# Reshaping a nanobody against a DJ-1/PfpI domain-containing protein

The starting design is a nanobody of 113 residues that has no well-defined seat on its target, a DJ-1/PfpI domain-containing protein from Lactobacillaceae. All structures and outcomes here are computed predictions, and none has been confirmed by experiment.

Target sequence: MEQIPADCELLILIGGNSWQIKNSVLKQLLQDRLKNNKFVGAICGAVDYLAKNGLLTNFKHTGNAQYLWKDFDQYQNKSDFLEEQTVRDHNLVTANGTAPLEFTKQVLKMIKFKNSEQIDKDIYLYEFGFYQYCQKYGNPYA

Starting nanobody: DVQLVESGGGLVQPGGSLRLSCAASESIFERYHWAWYRQGPGEQRELVAVILNDGTTYYADSVKGRFTISRDNAKNMVYLLMSNLRPEDTAVYYCNRFLRGPWGQGTQVTVSS

The predicted pose of the binder on its target:
């Protein structure tokens, strides 16, 4: 039996830190979420933040480019980096900044928003458009 | 957008206490995480405390042990109880949803002898 947890929280981190707020709390919050199996998604510069703060430890992951992290002392699991558009490992989804649709697909599957096949169809619609969708799956509004 | 009214600031001596209040006009208030922020003169805005929708709290190291954030979902209120205030706590304090803008007017807290 598979359930979507009614009280499951999802935290999505997007981009770099262009917002001008000191955020020492964010590291504490992310450590606690990852430790307690709460869902986290991070894309583009947000993955750099996770790497810099040692929050990718024990997670397979991806990002914009691993070479950007060569001076990050707390990034210690280099062999867990996968050169893929997006990577999900348990409660963490990470993605390259060029992969917002693949990121969205993996996050939706992680939280079990819909069944996996319907999520694939929904993402296909946004990626290729209505007319190609209809050729493959039929009219979704009929 | 949400309307936010911060209140409870004032002039207080070092070691004193204040309780800040934030009234939010938000129909789904209980679903959000709420936070207090502060910005001192010429300083970068700082995230001070967070309370999640499940009641879990986090604090900046600079205020841990002295400040307490709380929420009242029935009244759409967020509070910050500040104890053992120090001159470096002088700032305009803002409430908002966690990691969201835009900002309201805030409430001034001044800690001076």
């Amino acid at each position: 039996m598979e359930q979507i947890p009614a009280d499951c929280e999802l935290l999505i981190l997007i981009g770099g830190n262009s917002w001008q707020i000191k955020n020492s709390v964010l590291k504490q919050l992310l450590q606690d979420r990852l430790k307690n199996n709460k869902f986290v998604g991070a894309i583009c510069g947000a993955v750099d933040y996770l790497a810099k703060n040692g929050l990718l430890t024990n997670f397979k992951h991806t990002g914009n480019a691993q070479y950007l992290w060569k001076d990050f002392d707390q990034y210690q699991n280099k062999s867990d980096f996968l050169e893929e558009q997006t990577v999900r490992d348990h409660n963490l989804v990470t993605a390259n900044g060029t992969a917002p649709l693949e990121f969205t697909k993996q996050v939706l599957k992680m939280i079990k928003f819909k069944n996996s096949e319907q999520i694939d169809k929904d993402i296909y619609l946004y990626e290729f458009g209505f007319y190609q969708y209809c050729q493959k799956y039929g009219n979704p509004y009929a | 957008d949400v309307q936010l009214v911060e209140s409870g600031g004032g002039l207080v001596q070092p070691g004193g206490s204040l309780r800040l209040s934030c009234a939010a006009s938000e129909s789904i208030f209980e679903r959000y995480h709420w936070a207090w922020y502060r910005q001192g003169p010429g300083e970068q805005r700082e995230l001070v405390a967070v309370i999640l929708n499940d009641g879990t709290t986090y604090y900046a190291d600079s205020v841990k042990g002295r400040f307490t954030i709380s929420r009242d979902n029935a009244k759409n209120m967020v509070y910050l109880l500040m104890s053992n205030l120090r001159p470096e706590d002088t700032a305009v304090y803002y409430c908002n949803r966690f990691l969201r803008g835009p900002w309201g007017q805030g409430t001034q807290v001044t800690v001076s002898s």

Residues are numbered sequentially along each chain, without an antibody numbering scheme, and CDR1, CDR2 and CDR3 are the nanobody's variable loops. Each trial makes one or more swaps in the working design, the best nanobody so far.

## Trial 1: Y58H

Y58H, in CDR2, ranks worse than the starting design. Histidine offers a smaller, more polar ring than tyrosine, but neither version is placed reliably on the target, so contacts cannot explain the loss.

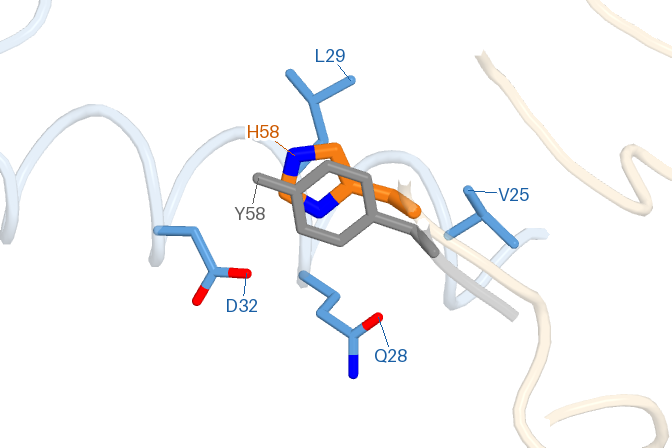
Y58H near target V25, Q28, L29 and D32, with the old side chain gray, the new one orange and target residues blue. Dashes in these pictures mark polar contacts in a single prediction; a bond that most other predictions lack is treated as absent in the text.

## Trial 2: N53I/Y58N/F98W/L99F

N53I/Y58N/F98W/L99F is predicted to bind worse. CDR2 gains a hydrophobic side chain and loses an aromatic one, while CDR3 becomes bulkier. The placement remains uncertain, and no single swap can be blamed.

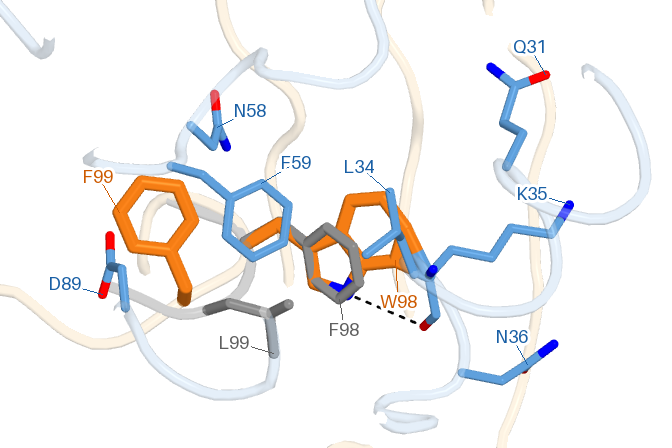
F98W and L99F near target Q31, L34, K35 and N36, with the old binder laid onto the new pose.

## Trial 3: Y58L

The swap Y58L is predicted to diminish binding. Leucine keeps this CDR2 position hydrophobic but gives up the ring and its hydroxyl. Again, there are no dependable contacts to interpret.

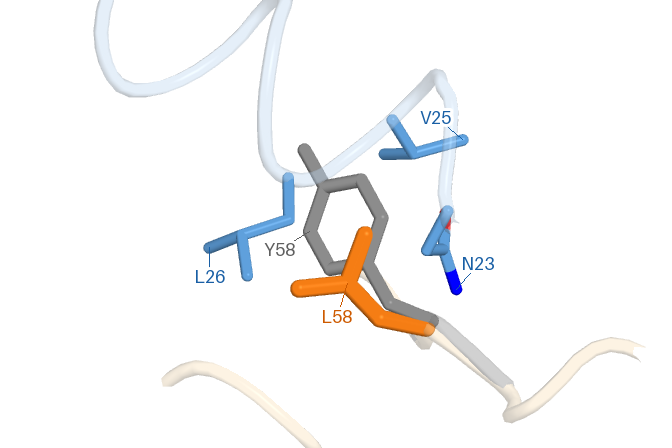
Y58L near target N23, V25 and L26, with the old binder laid onto the new pose.

## Trial 4: L52N

With L52N, the nanobody ranks worse. A neutral amide replaces a hydrophobic CDR2 side chain of similar size without settling the nanobody anywhere. The starting sequence remains the working design.

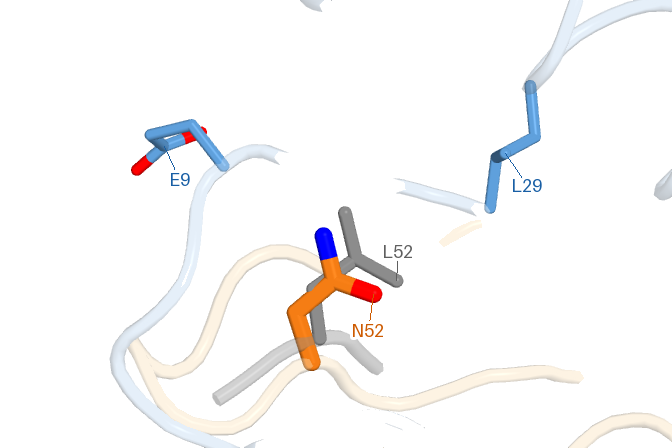
L52N beside target E9 and L29.

## Trial 5: H33F/Y58F/Y59F/G101E

H33F/Y58F/Y59F/G101E is predicted to bind better and becomes the working design. The nanobody now takes a definite position. In CDR1, F33 lies against target D7, C8 and L29, with a backbone hydrogen bond to D7. In CDR2, F58 rests on target helix residues Q28, L29 and D32, and F59 makes a backbone hydrogen bond to target Q28. E101 in CDR3 only grazes target N17.

The less polar rings at 33 and 58 plausibly suit the surface around target L29, but the gain belongs to the four swaps together.

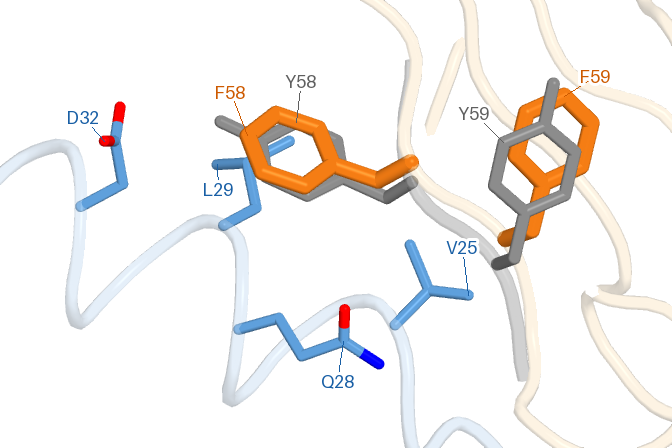
Y58F and Y59F beside target V25, Q28, L29 and D32.

## Trial 6: R31F

R31F, in CDR1, ranks far worse and is dropped. The arginine donates a hydrogen bond to the backbone of target I4, contacts target A6 and pairs backbone to backbone with target D7. With phenylalanine, the nanobody loses its defined placement. The ring cannot donate a hydrogen bond, which suggests that a polar link to this target loop helps hold the complex in position.

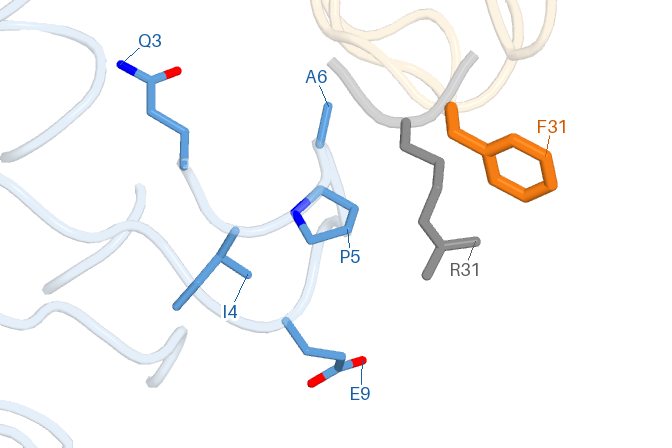
R31F beside target Q3, I4, P5, A6 and E9.

## Trial 7: I28F

The I28F variant is predicted to bind more weakly, so isoleucine stays. This CDR1 residue makes a hydrophobic contact with target I4, whereas the variant cannot be placed with confidence. Phenylalanine is also hydrophobic, so its larger, flatter shape may be the problem.

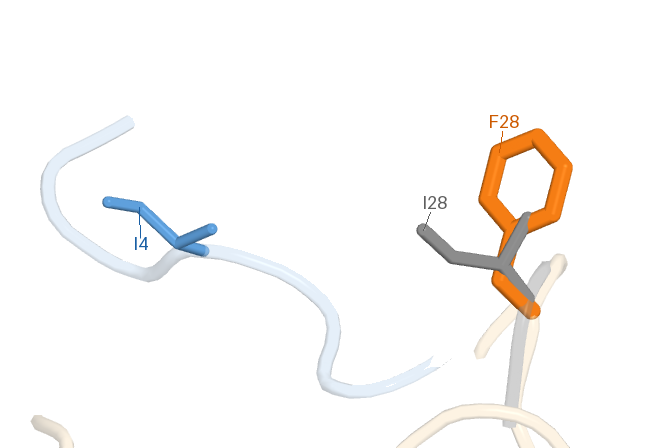
I28F beside target I4.

## Trial 8: L52E

L52E is predicted to stabilize the complex and is carried forward. Leucine only brushes target L29, while glutamate forms salt bridges with target R33 and K38. Nanobody D54 also gains a salt bridge to target K38, although nanobody F33 loses its packing against target D7 and C8.

The new charge pairs appear to outweigh repulsion from nearby target E9 and D32. The earlier loss with neutral asparagine is consistent with polarity alone being insufficient here.

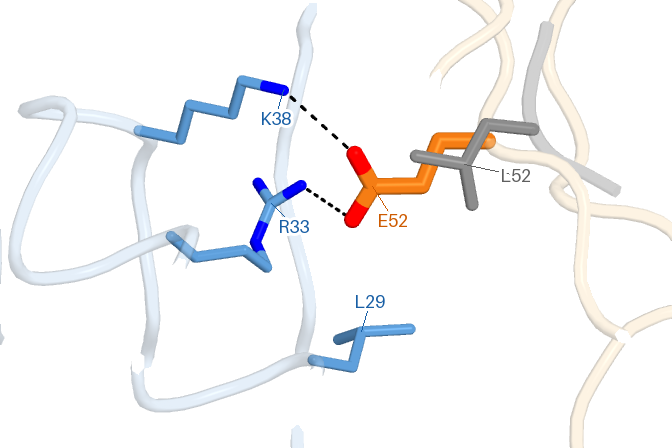
L52E beside target L29, R33 and K38.

## Trial 9: E52W/D54N

E52W/D54N is predicted to bind far worse and is discarded. It removes both carboxylates that pair with the target's basic patch: E52 with target R33 and K38, and D54 with target K38. No reliable pose remains. Lost charge is a likely cause, though the bulk of tryptophan could contribute.

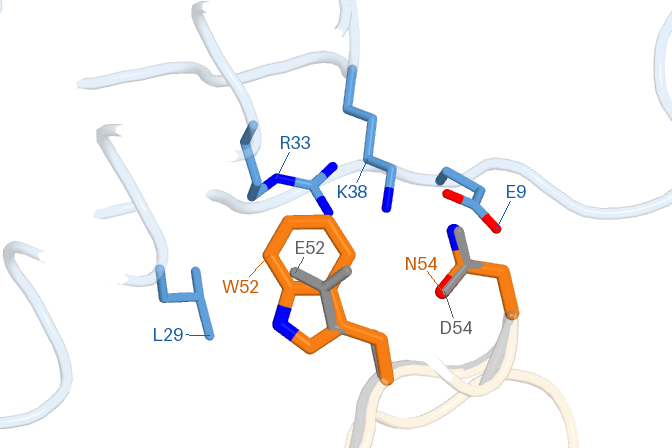
E52W/D54N near target E9, L29, R33 and K38, with the variant laid onto the earlier design's pose.

## Trial 10: E52A

On its own, E52A is predicted to diminish binding sharply. A methyl group cannot replace the salt bridges to target R33 and K38, and the placement becomes uncertain even with nanobody D54 present. This points to glutamate 52 as an anchor, and the working design keeps it.

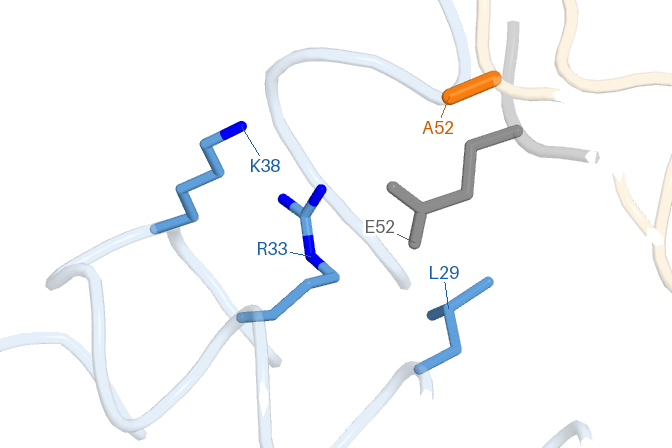
E52A beside target L29, R33 and K38.

## Trial 11: D54R

D54R ranks about the same as the working design and is not adopted. Aspartate pairs with target K38 but sits against the like charge of target E9. Arginine forms a salt bridge with that glutamate instead, and nanobody F33 gains contact with target L29. Exchanging one charge pair for another may explain the even result.

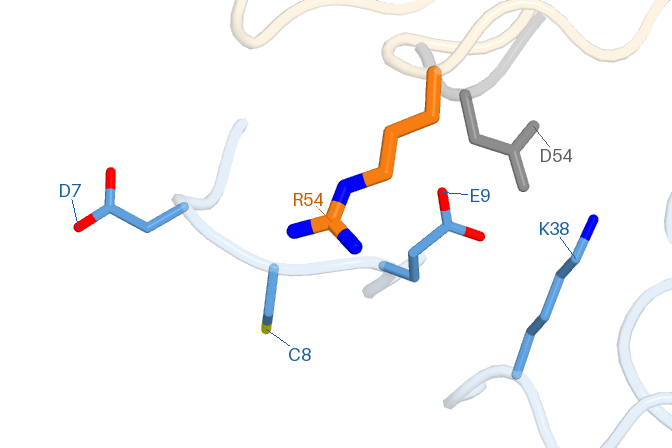
D54R beside target D7, C8, E9 and K38.

## Trial 12: N53S/D54R

N53S/D54R is predicted to boost binding, and both swaps enter the working design. Where N53 simply rests against target E9, S53 makes side-chain and backbone hydrogen bonds to it. R54 gives up aspartate's link to target K38 but forms a salt bridge with target D7, a hydrogen bond to that residue's backbone and a backbone hydrogen bond to target E9. Nanobody E52 also comes to lie against target E9.

Since D54R alone changes little, serine makes the difference in this setting, perhaps by letting CDR2 fit closer to the acidic target loop. Its effect without R54 is untested.

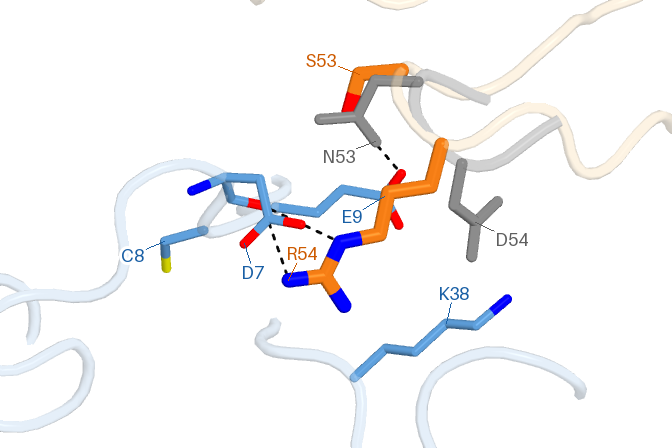
N53S/D54R beside target D7, C8, E9 and K38.

## Trial 13: F98L

With F98L in CDR3, the nanobody is predicted to bind more tightly, and the swap is kept. Phenylalanine presses against target L11, L26 and L29, which leucine only skims. Elsewhere, nanobody E52 gains contact with target L29, and nanobody L99 with target L26. A smaller residue may let its neighbors settle in, even as its own contacts lighten.

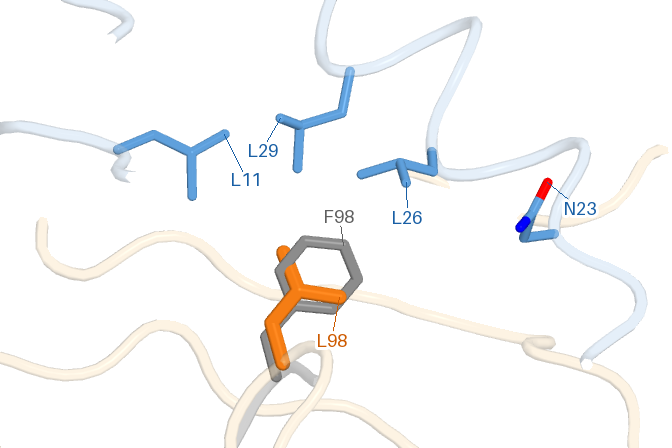
F98L beside target L11, N23, L26 and L29.

## Trial 14: F33I

F33I is predicted to destabilize the complex and is set aside. By now, F33 lies against target E9, L11 and R33, and isoleucine fails to reach the last of these. Nanobody L98 packs more closely, but nanobody E52 loses contact with target L29, and R54 loses its hydrogen bonds to target D7 and E9. The ring may therefore help position CDR2.

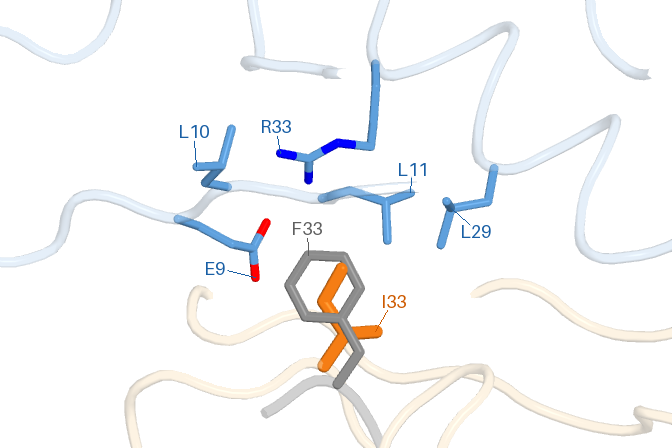
F33I beside target E9, L10, L11, L29 and R33.

## Trial 15: F33Y/E52Q

The pair F33Y/E52Q ranks far worse, leaving the working design unchanged. Tyrosine trades phenylalanine's contacts for packing against target L29 and a hydrogen bond to target R33. Glutamine has glutamate's length but no charge, and the salt bridges to target R33 and K38 disappear. Nanobody S53 also loses its hydrogen bonds to target E9. Lost charge fits the E52A result, but the tyrosine may share responsibility.

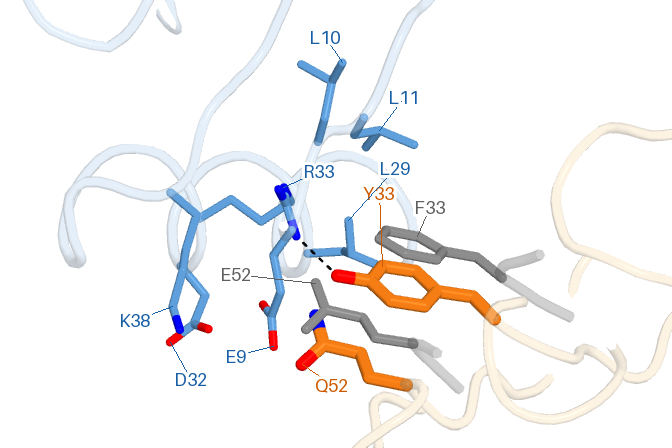
F33Y/E52Q beside target E9, L11, L29, R33 and K38.

## Trial 16: E52D/R54Q

E52D/R54Q is predicted to bind much more weakly and is not kept. Aspartate retains the negative charge but is one methylene shorter, and it stays near target E9 without bridging to target R33 or K38. Q54 makes only glancing contact with target E9, losing arginine's hydrogen bonds to the loop. Reach seems to matter alongside charge, although the two swaps cannot be separated.

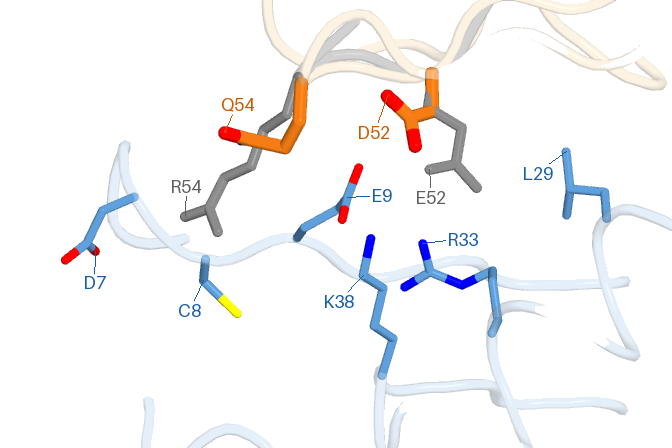
E52D/R54Q beside target D7, E9, R33 and K38.

## Trial 17: L99W

L99W, in CDR3, ranks worse, so leucine remains. Leucine contacts target W19 and L26. Tryptophan keeps these and adds target S18, I21 and N23, while nanobody framework residue Q44 loses contact with target I21. The larger ring may displace the framework, a cost that its wider footprint apparently fails to repay.

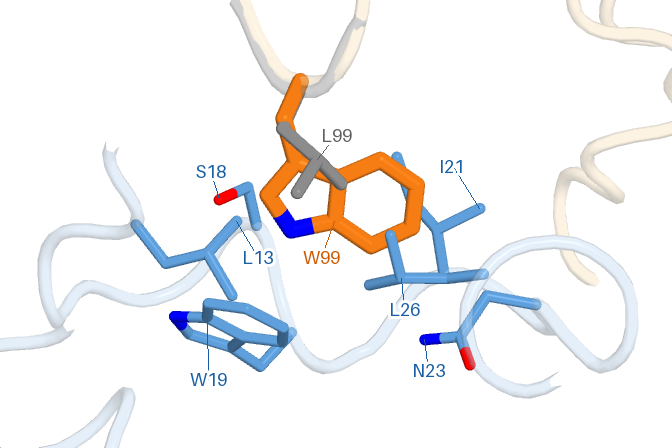
L99W beside target S18, W19, I21, N23 and L26.

## Trial 18: F58L

F58L is predicted to destabilize the complex greatly and is rejected. Phenylalanine spans target Q28, L29 and D32, whereas leucine misses D32. Nanobody E52 also loses its contact with target L29 and its salt bridge to target K38. A broad ring on this helix probably braces CDR2, in keeping with the earlier losses when smaller residues replace Y58.

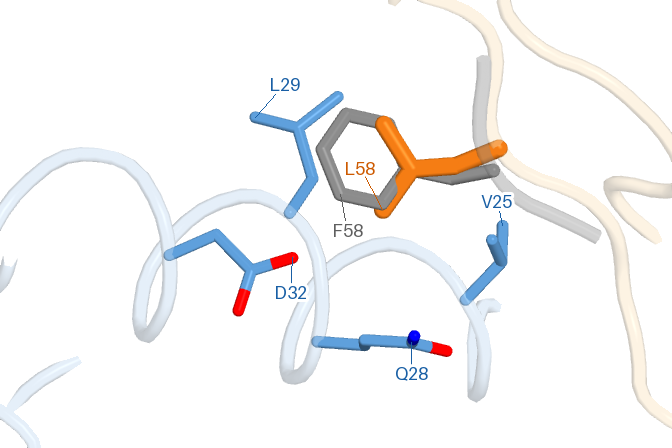
F58L beside target V25, Q28, L29 and D32.

## The final design and what the target wants

The best design is the one from trial 13, which carries H33F/L52E/N53S/D54R/Y58F/Y59F/F98L/G101E. It ranks far better than the start, and its interface is predicted with confidence.

Final nanobody: DVQLVESGGGLVQPGGSLRLSCAASESIFERYFWAWYRQGPGEQRELVAVIESRGTTFFADSVKGRFTISRDNAKNMVYLLMSNLRPEDTAVYYCNRLLREPWGQGTQVTVSS

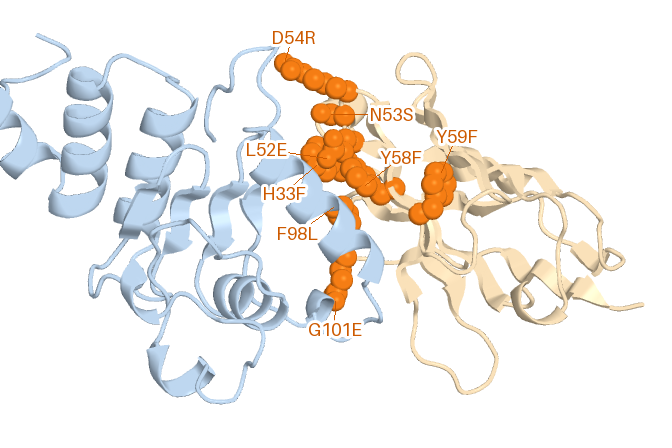
The whole final complex, with the target pale blue, the binder pale orange and side chains that differ from the start as orange spheres.

The predictions favor a CDR2 that matches two neighboring charged patches. Glutamate at 52 reaches target R33 and K38, while serine at 53 and arginine at 54 together hydrogen-bond to the acidic loop at target D7 and E9. Phenylalanine is favored at 58, across the target helix, and at 33, against target E9, L11 and R33. In CDR3, leucine does better than the aromatic residues tried at 98 and 99.

The unchanged framework also contributes: nanobody Y37 and Q44 through L47 meet the target loop from Q20 to K22, and nanobody K64 joins F59 in hydrogen bonding to target Q28. The separate value of Y59F and G101E is unknown.

The predictions argue against removing the charge at nanobody position 52 and, less directly, against shortening that side chain. They also disfavor trading the rings at 33 and 58 for branched aliphatic side chains, or putting phenylalanine in place of nanobody I28 or R31.